# Side-chain changes in a minibinder against a large polyvalent protein associated domain-containing protein

The surface covered by the binder combined a strand and loop near the target's N terminus with a helical region near its C terminus. The target was a bacterial large polyvalent protein associated domain-containing protein, possibly a single domain of it, and the 65-residue minibinder met it with two helices and a loop.

Target sequence: MMYPYMTLADETEIVHSQIIEKDGMRKVIVNFERPTEDGFDSARCELPDYKWTERQGYSDEEIAMFEELLHNNAHLLYRYAENGGIQIA

Starting binder: SPNLTRAEENKEQAAKHMKDTAEFYRELGSVDLEAIRKQSESVVKALPGLGGTAEEYAEKLEALI

A model of the two together, with the target as the first chain:
């Protein structure tokens, strides 16, 4: 399940996963999606390694800006991901 | 909130992030001023309708800690 984090001025919606414990690491998946005339642009980054696992439509400059944003806000993303992993049914 | 503009939504997002960041530092028991400045710059850059500078944002955040 993905949780809202931020909506950018260009309508990019940034969402994040709960904590995912895999390979001895606590991972958070961050997804970026922006509507376009014919569909959408998308990108996906895996923390804490900053591994980009998907990219469609975004420029190198835009990805670099997103990575900087993630670096500067990682502590908050992890804090939210811990809370987003707790679902009340 | 129905009928919020993008700028109003951005202000609400920024305020939430500021409050939550201040709580993070209060719980941590130490404050990294350079990290606060970098985060503040990234938020103001990402949400340009906020009506203030990154320095003003950082000062408000520090005041909440």
């Amino acid at each position: 399940m993905m949780y809202p984090y931020m909506t950018l001025a260009d309508e990019t919606e940034i969402v994040h996963s709960q904590i995912i414990e895999k390979d001895g690491m606590r991972k958070v998946i961050v997804n970026f999606e922006r509507p376009t005339e014919d569909g959408f642009d998308s990108a996906r980054c895996e923390l804490p390694d900053y591994k980009w696992t998907e990219r469609q439509g975004y420029s190198d400059e835009e990805i670099a800006m997103f990575e900087e944003l993630l670096h500067n806000n990682a502590h908050l993303l992890y804090r939210y991901a811990e809370n987003g992993g707790i679902q009340i049914a | 909130s129905p009928n919020l503009t993008r700028a109003e939504e951005n202000k609400e997002q920024a305020a939430k992030h500021m409050k939550d960041t201040a709580e993070f530092y209060r719980e941590l028991g130490s404050v990294d001023l350079e990290a606060i400045r970098k985060q503040s710059e990234s938020v103001v850059k990402a949400l340009p309708g906020l009506g203030g500078t990154a320095e003003e944002y950082a000062e408000k955040l520090e005041a909440l800690i």

All structures and effects reported here were predicted by a structural model, and none was verified by measurement. Each mutant was made from the running best, initially the starting design, and compared with it. Every change was in the binder.

## The helical face and its borders

With K38S, the predicted affinity of the binder for the target fell. In helix 2, both lysine and serine only grazed target N72. Elsewhere, binder T21 gained a hydrogen bond to target H75, while binder Q13 lost one to the backbone of target T7. These contacts did not clearly explain the decline.

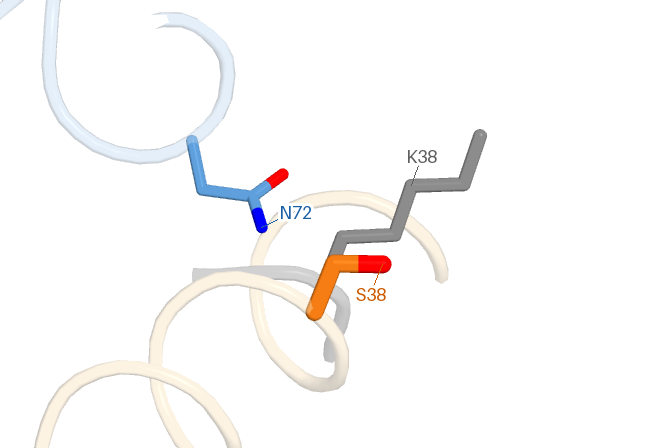
K38S is shown beside target N72, with the old side chain in gray, the new one in orange and the target in blue. The close-ups each come from a single predicted structure, whose polar contacts are dashed; the text follows the consensus of the predictions, so the two can differ.

Against the running best, E23P was predicted to leave a far poorer binder. The helix 1 glutamate had formed a salt bridge with target R79, and the mutant could not be placed reliably. Proline lacks a backbone amide hydrogen and probably disrupted the helix.

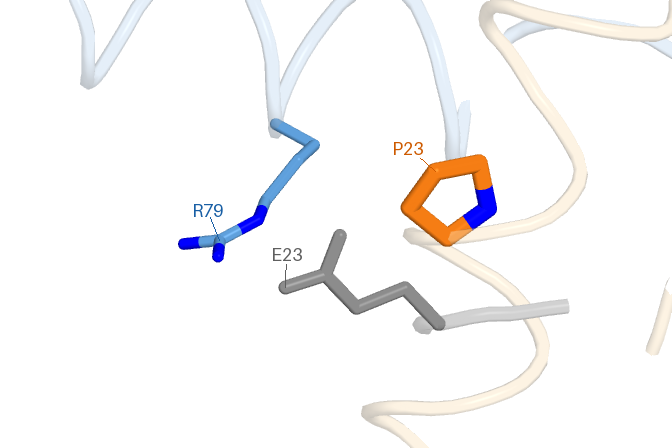
E23P is shown with target R79.

T21Y was classed as strongly affinity-reducing in the model. The helix 1 threonine had lightly touched target H75 and L76, whereas tyrosine gave no dependable bound structure. Its ring may have been too large for the space.

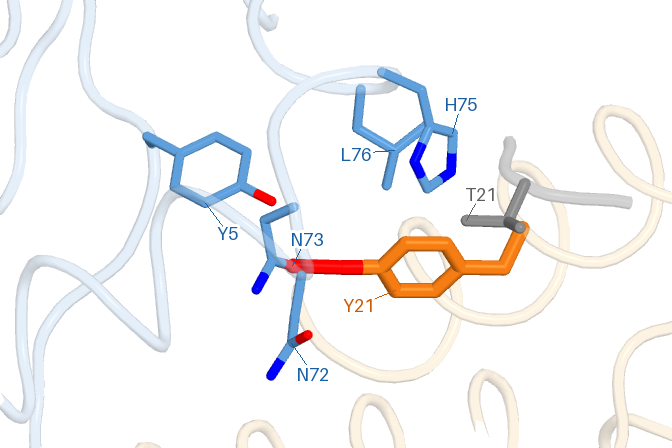
T21Y is shown among target Y5, N72, N73, H75 and L76.

A46R sent predicted binding far below the running best. The helix 2 alanine had sat just within reach of target M6, L8, A9 and L69, while arginine rested against M6 alone. Binder T21 gained contact with target H75, but binder Q13 lost its contacts with target M6 and T7, and binder Q39 its hydrogen bond to target H75. A long, charged side chain probably suited this nonpolar patch poorly.

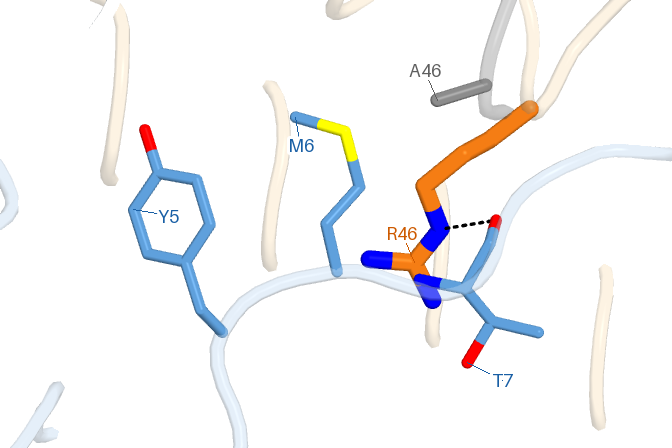
A46R is shown near target Y5, M6 and T7, with the old binder laid onto the new pose.

## Around target H75, R79 and Y80

With D20N, modelled affinity fell sharply. The helix 1 aspartate had lain against target Y80 and hydrogen-bonded to it, and the mutant had no well-defined binding position. Since asparagine is almost the same size, the carboxylate appeared to matter.

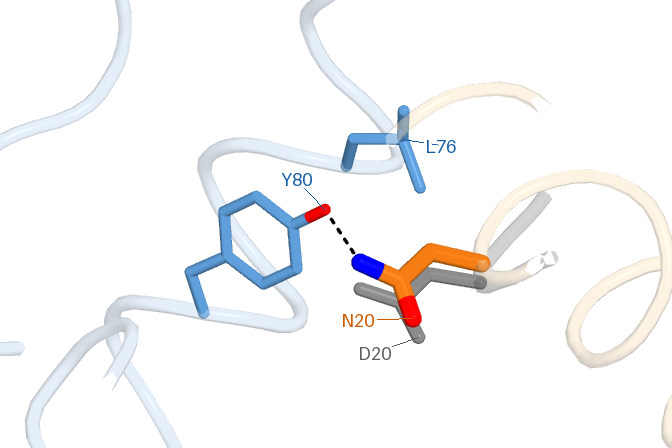
D20N is shown with target L76 and Y80.

Relative to the running best, F24T was predicted to give a much weaker binder. The helix 1 phenylalanine had packed against target H75, and no trustworthy complex emerged without it. A small, polar threonine probably could not replace the ring's broad contact.

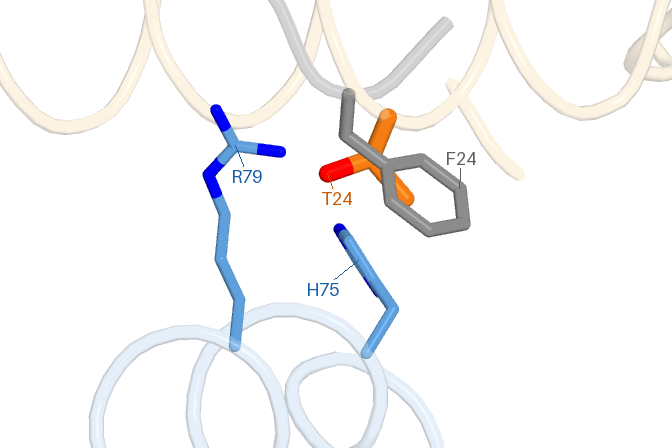
F24T is shown with target H75 and R79.

The prediction for E23T was affinity-neutral. Threonine gave up the salt bridge and only brushed target R79. Binder K16 gained contact with target Q87, while binder H17 exchanged its contacts with target Y80 and the Y5 backbone for hydrogen bonds to target Y5 and N73. These shifts may have offset the loss, but the change was not kept.

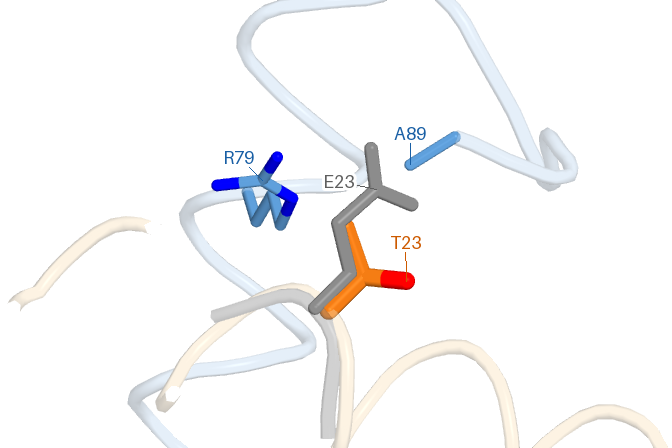
E23T is shown with target R79 and A89.

E23I brought computed binding down from the running best. Isoleucine also gave up the salt bridge to target R79, and binder Q13 lost its packing against target M6. Because threonine had been tolerated, the missing bridge alone was an insufficient explanation. A nonpolar group beside arginine, with no compensating contacts, may have been the difference.

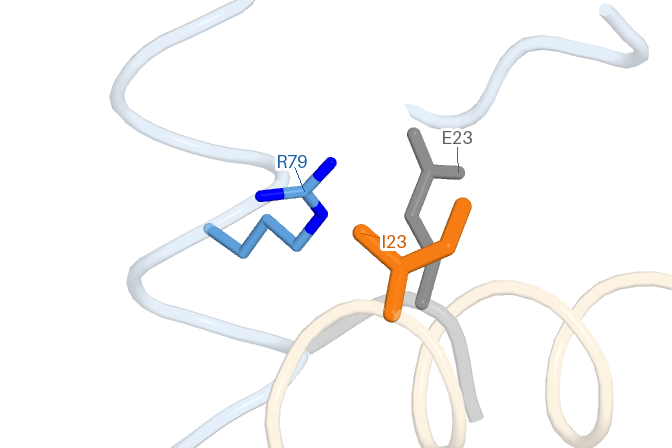
E23I is shown beside target R79.

With D20M, the expected affinity declined. Methionine still lay against target Y80 and also reached target I86 and Q87, but the hydrogen bond to Y80 disappeared, as did that between binder Q39 and target H75. Wider packing apparently did not repay the polar losses.

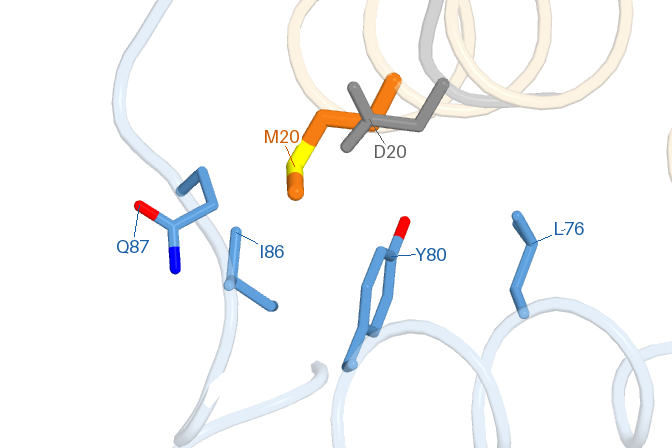
D20M is shown among target L76, Y80, I86 and Q87.

Against the running best, D20E was predicted to bind far more poorly. Glutamate preserved the charge but yielded no reliable pose. Together with the asparagine and methionine results, this suggested that the contact with target Y80 favored a carboxylate at aspartate's shorter reach. The starting design remained the running best.

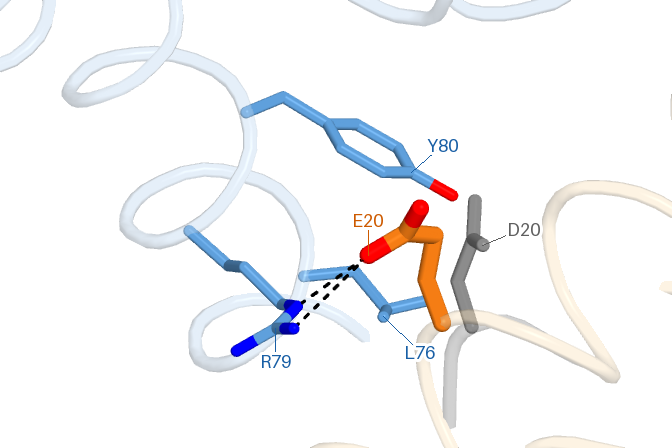
D20E is shown with target L76, R79 and Y80.

## Across the strand and helical face

H17F was classed as affinity-enhancing in the model and was carried forward. The helix 1 histidine had packed against target Y5, L76 and Y80 and hydrogen-bonded to the Y5 backbone. Phenylalanine lost that bond but kept the packing and extended it to target M6 and I86, while binder A46 settled against target M6. Better nonpolar burial seemed to outweigh even the further loss of hydrogen bonds from binder Q13 and Q39.

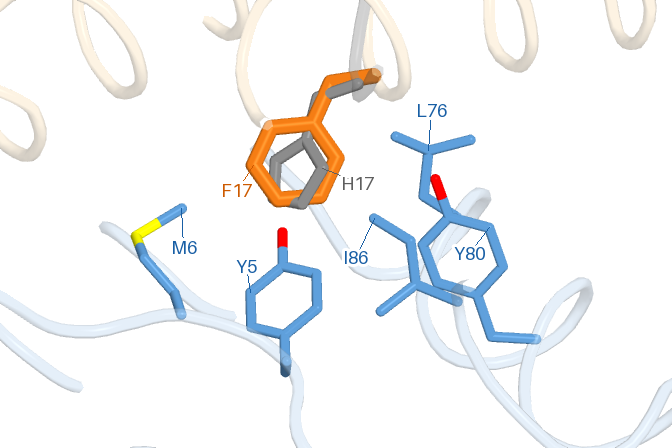
H17F is shown among target Y5, M6, L76, Y80 and I86.

A46N lifted predicted binding above the running best and was retained alongside H17F. Alanine had rested on target M6, whereas asparagine lay against target L8 and L69. Its modest extra length probably let it span the strand and helix without arginine's bulk or charge.

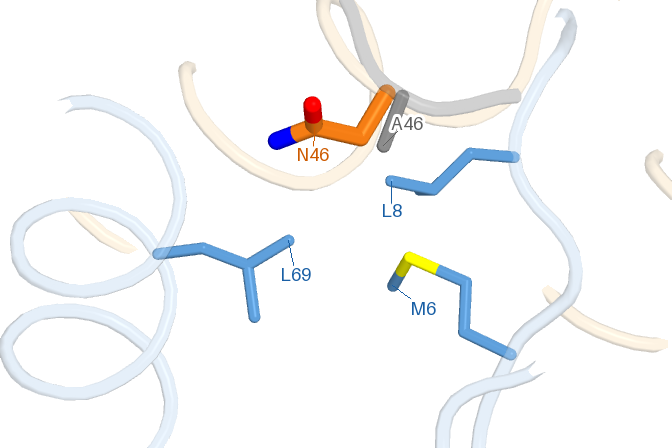
A46N is shown with target M6, L8 and L69.

With Q13T, computed affinity stayed about where it was, and the change was not kept. By this stage the helix 1 glutamine only skimmed target Y5, and threonine made similarly faint contact with target Y5 and I86. Neither appeared to contribute much.

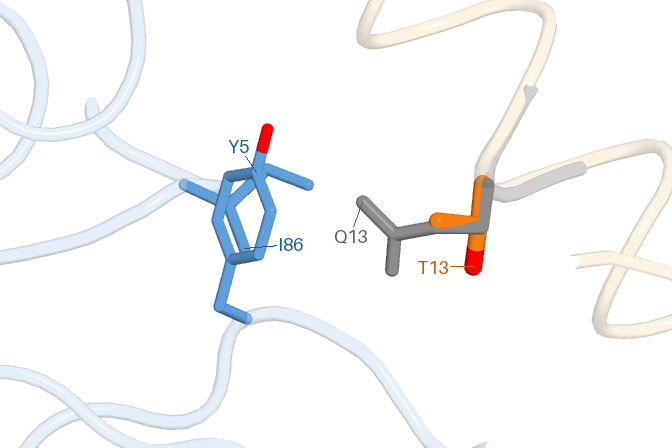
Q13T is shown with target Y5 and I86.

Compared with the running best, E27L was predicted to leave a much poorer binder. The helix 1 glutamate had formed a salt bridge with target R79, while leucine found no lasting partner on the target. Binder P48 also lost contact with target A9. This charge pair seemed harder to spare than the one at binder position 23.

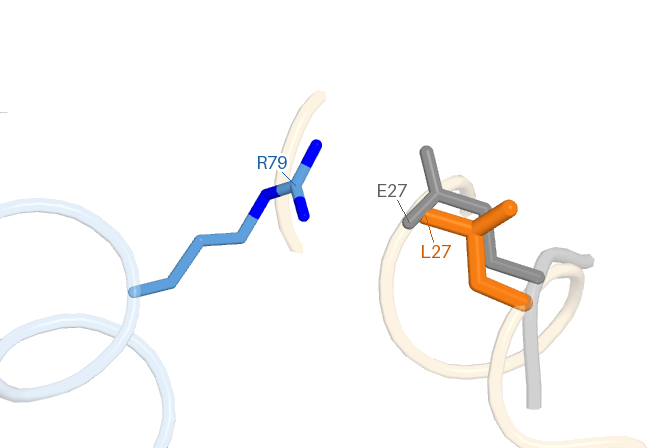
E27L is shown beside target R79.

F17Y was modelled as affinity-neutral, so phenylalanine stayed. Both rings packed against target Y5, M6, L76 and Y80, and tyrosine added a hydrogen bond to the Y5 backbone. The cost of stripping water from its hydroxyl may have cancelled that gain.

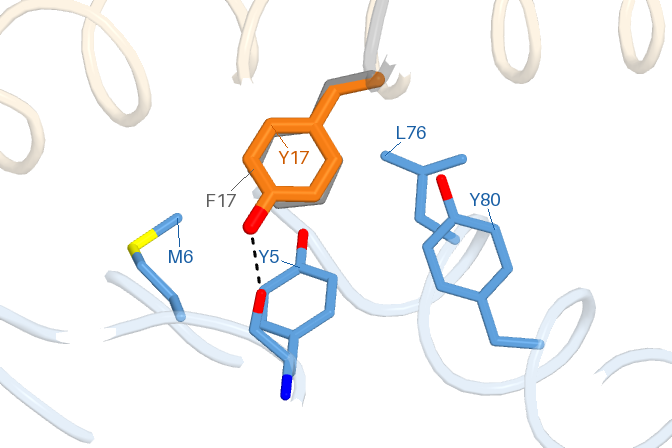
F17Y is shown among target Y5, M6, L76 and Y80.

N46K drove expected binding far below the running best and was dropped. Lysine kept asparagine's contacts with target L8 and L69 and added target M65, so lost packing did not explain the result. As with arginine, a long, positive side chain among nonpolar residues was the likely liability.

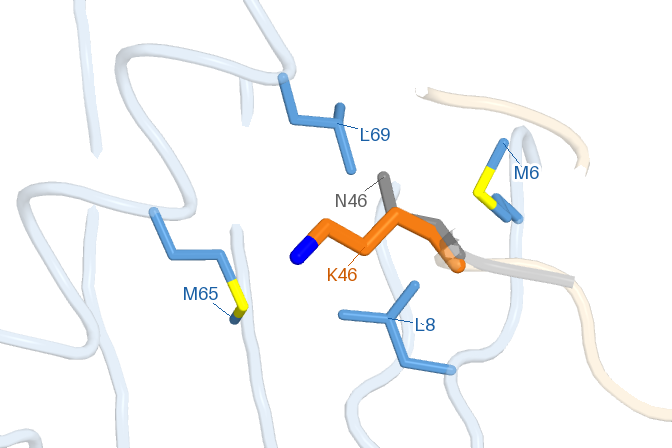
N46K is shown with target M6, L8, M65 and L69.

With Q39F, predicted affinity rose, and the change was kept. The helix 2 glutamine had packed against target H75 but no longer hydrogen-bonded to it. Phenylalanine covered target N73, H75 and L76, and binder T21 gained packing and a hydrogen bond with H75. The ring probably buried more of the helical face at little polar cost.

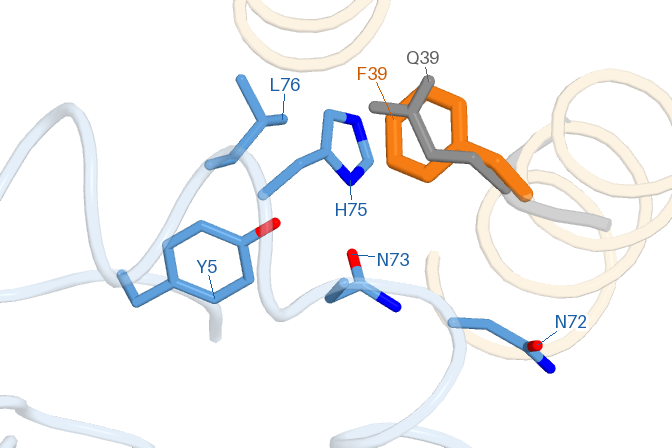
Q39F is shown among target Y5, N72, N73, H75 and L76.

## The whole interface

The best design overall carried H17F, A46N and Q39F. It was predicted to bind far better than the start, and its interface was modelled with confidence.

Final binder: SPNLTRAEENKEQAAKFMKDTAEFYRELGSVDLEAIRKFSESVVKNLPGLGGTAEEYAEKLEALI

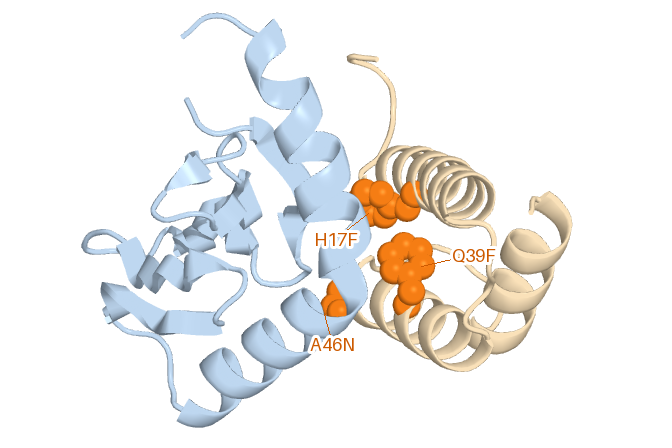
The final complex is shown with the target in pale blue, the binder in pale orange and the side chains changed by H17F, A46N and Q39F as orange spheres.

The predictions favored a binder with three aromatic contacts: phenylalanine or tyrosine at 17 against target Y5, M6, L76 and Y80, and phenylalanines at 24 and 39 around target H75. Around these, they favored aspartate at binder position 20 for target Y80, glutamate at 27 for target R79, a small threonine at 21 for target H75, and a compact, neutral asparagine at 46 for target L8 and L69. Binder positions 13 and 23 tolerated threonine, while 38 fared better as lysine than as serine.

On the binder, the predictions argued against long, positive side chains at 46, a bulky ring at 21, proline or isoleucine at 23, and loss of the ring at 24 or the charge at 27. Even close relatives of aspartate were strongly disfavored at 20.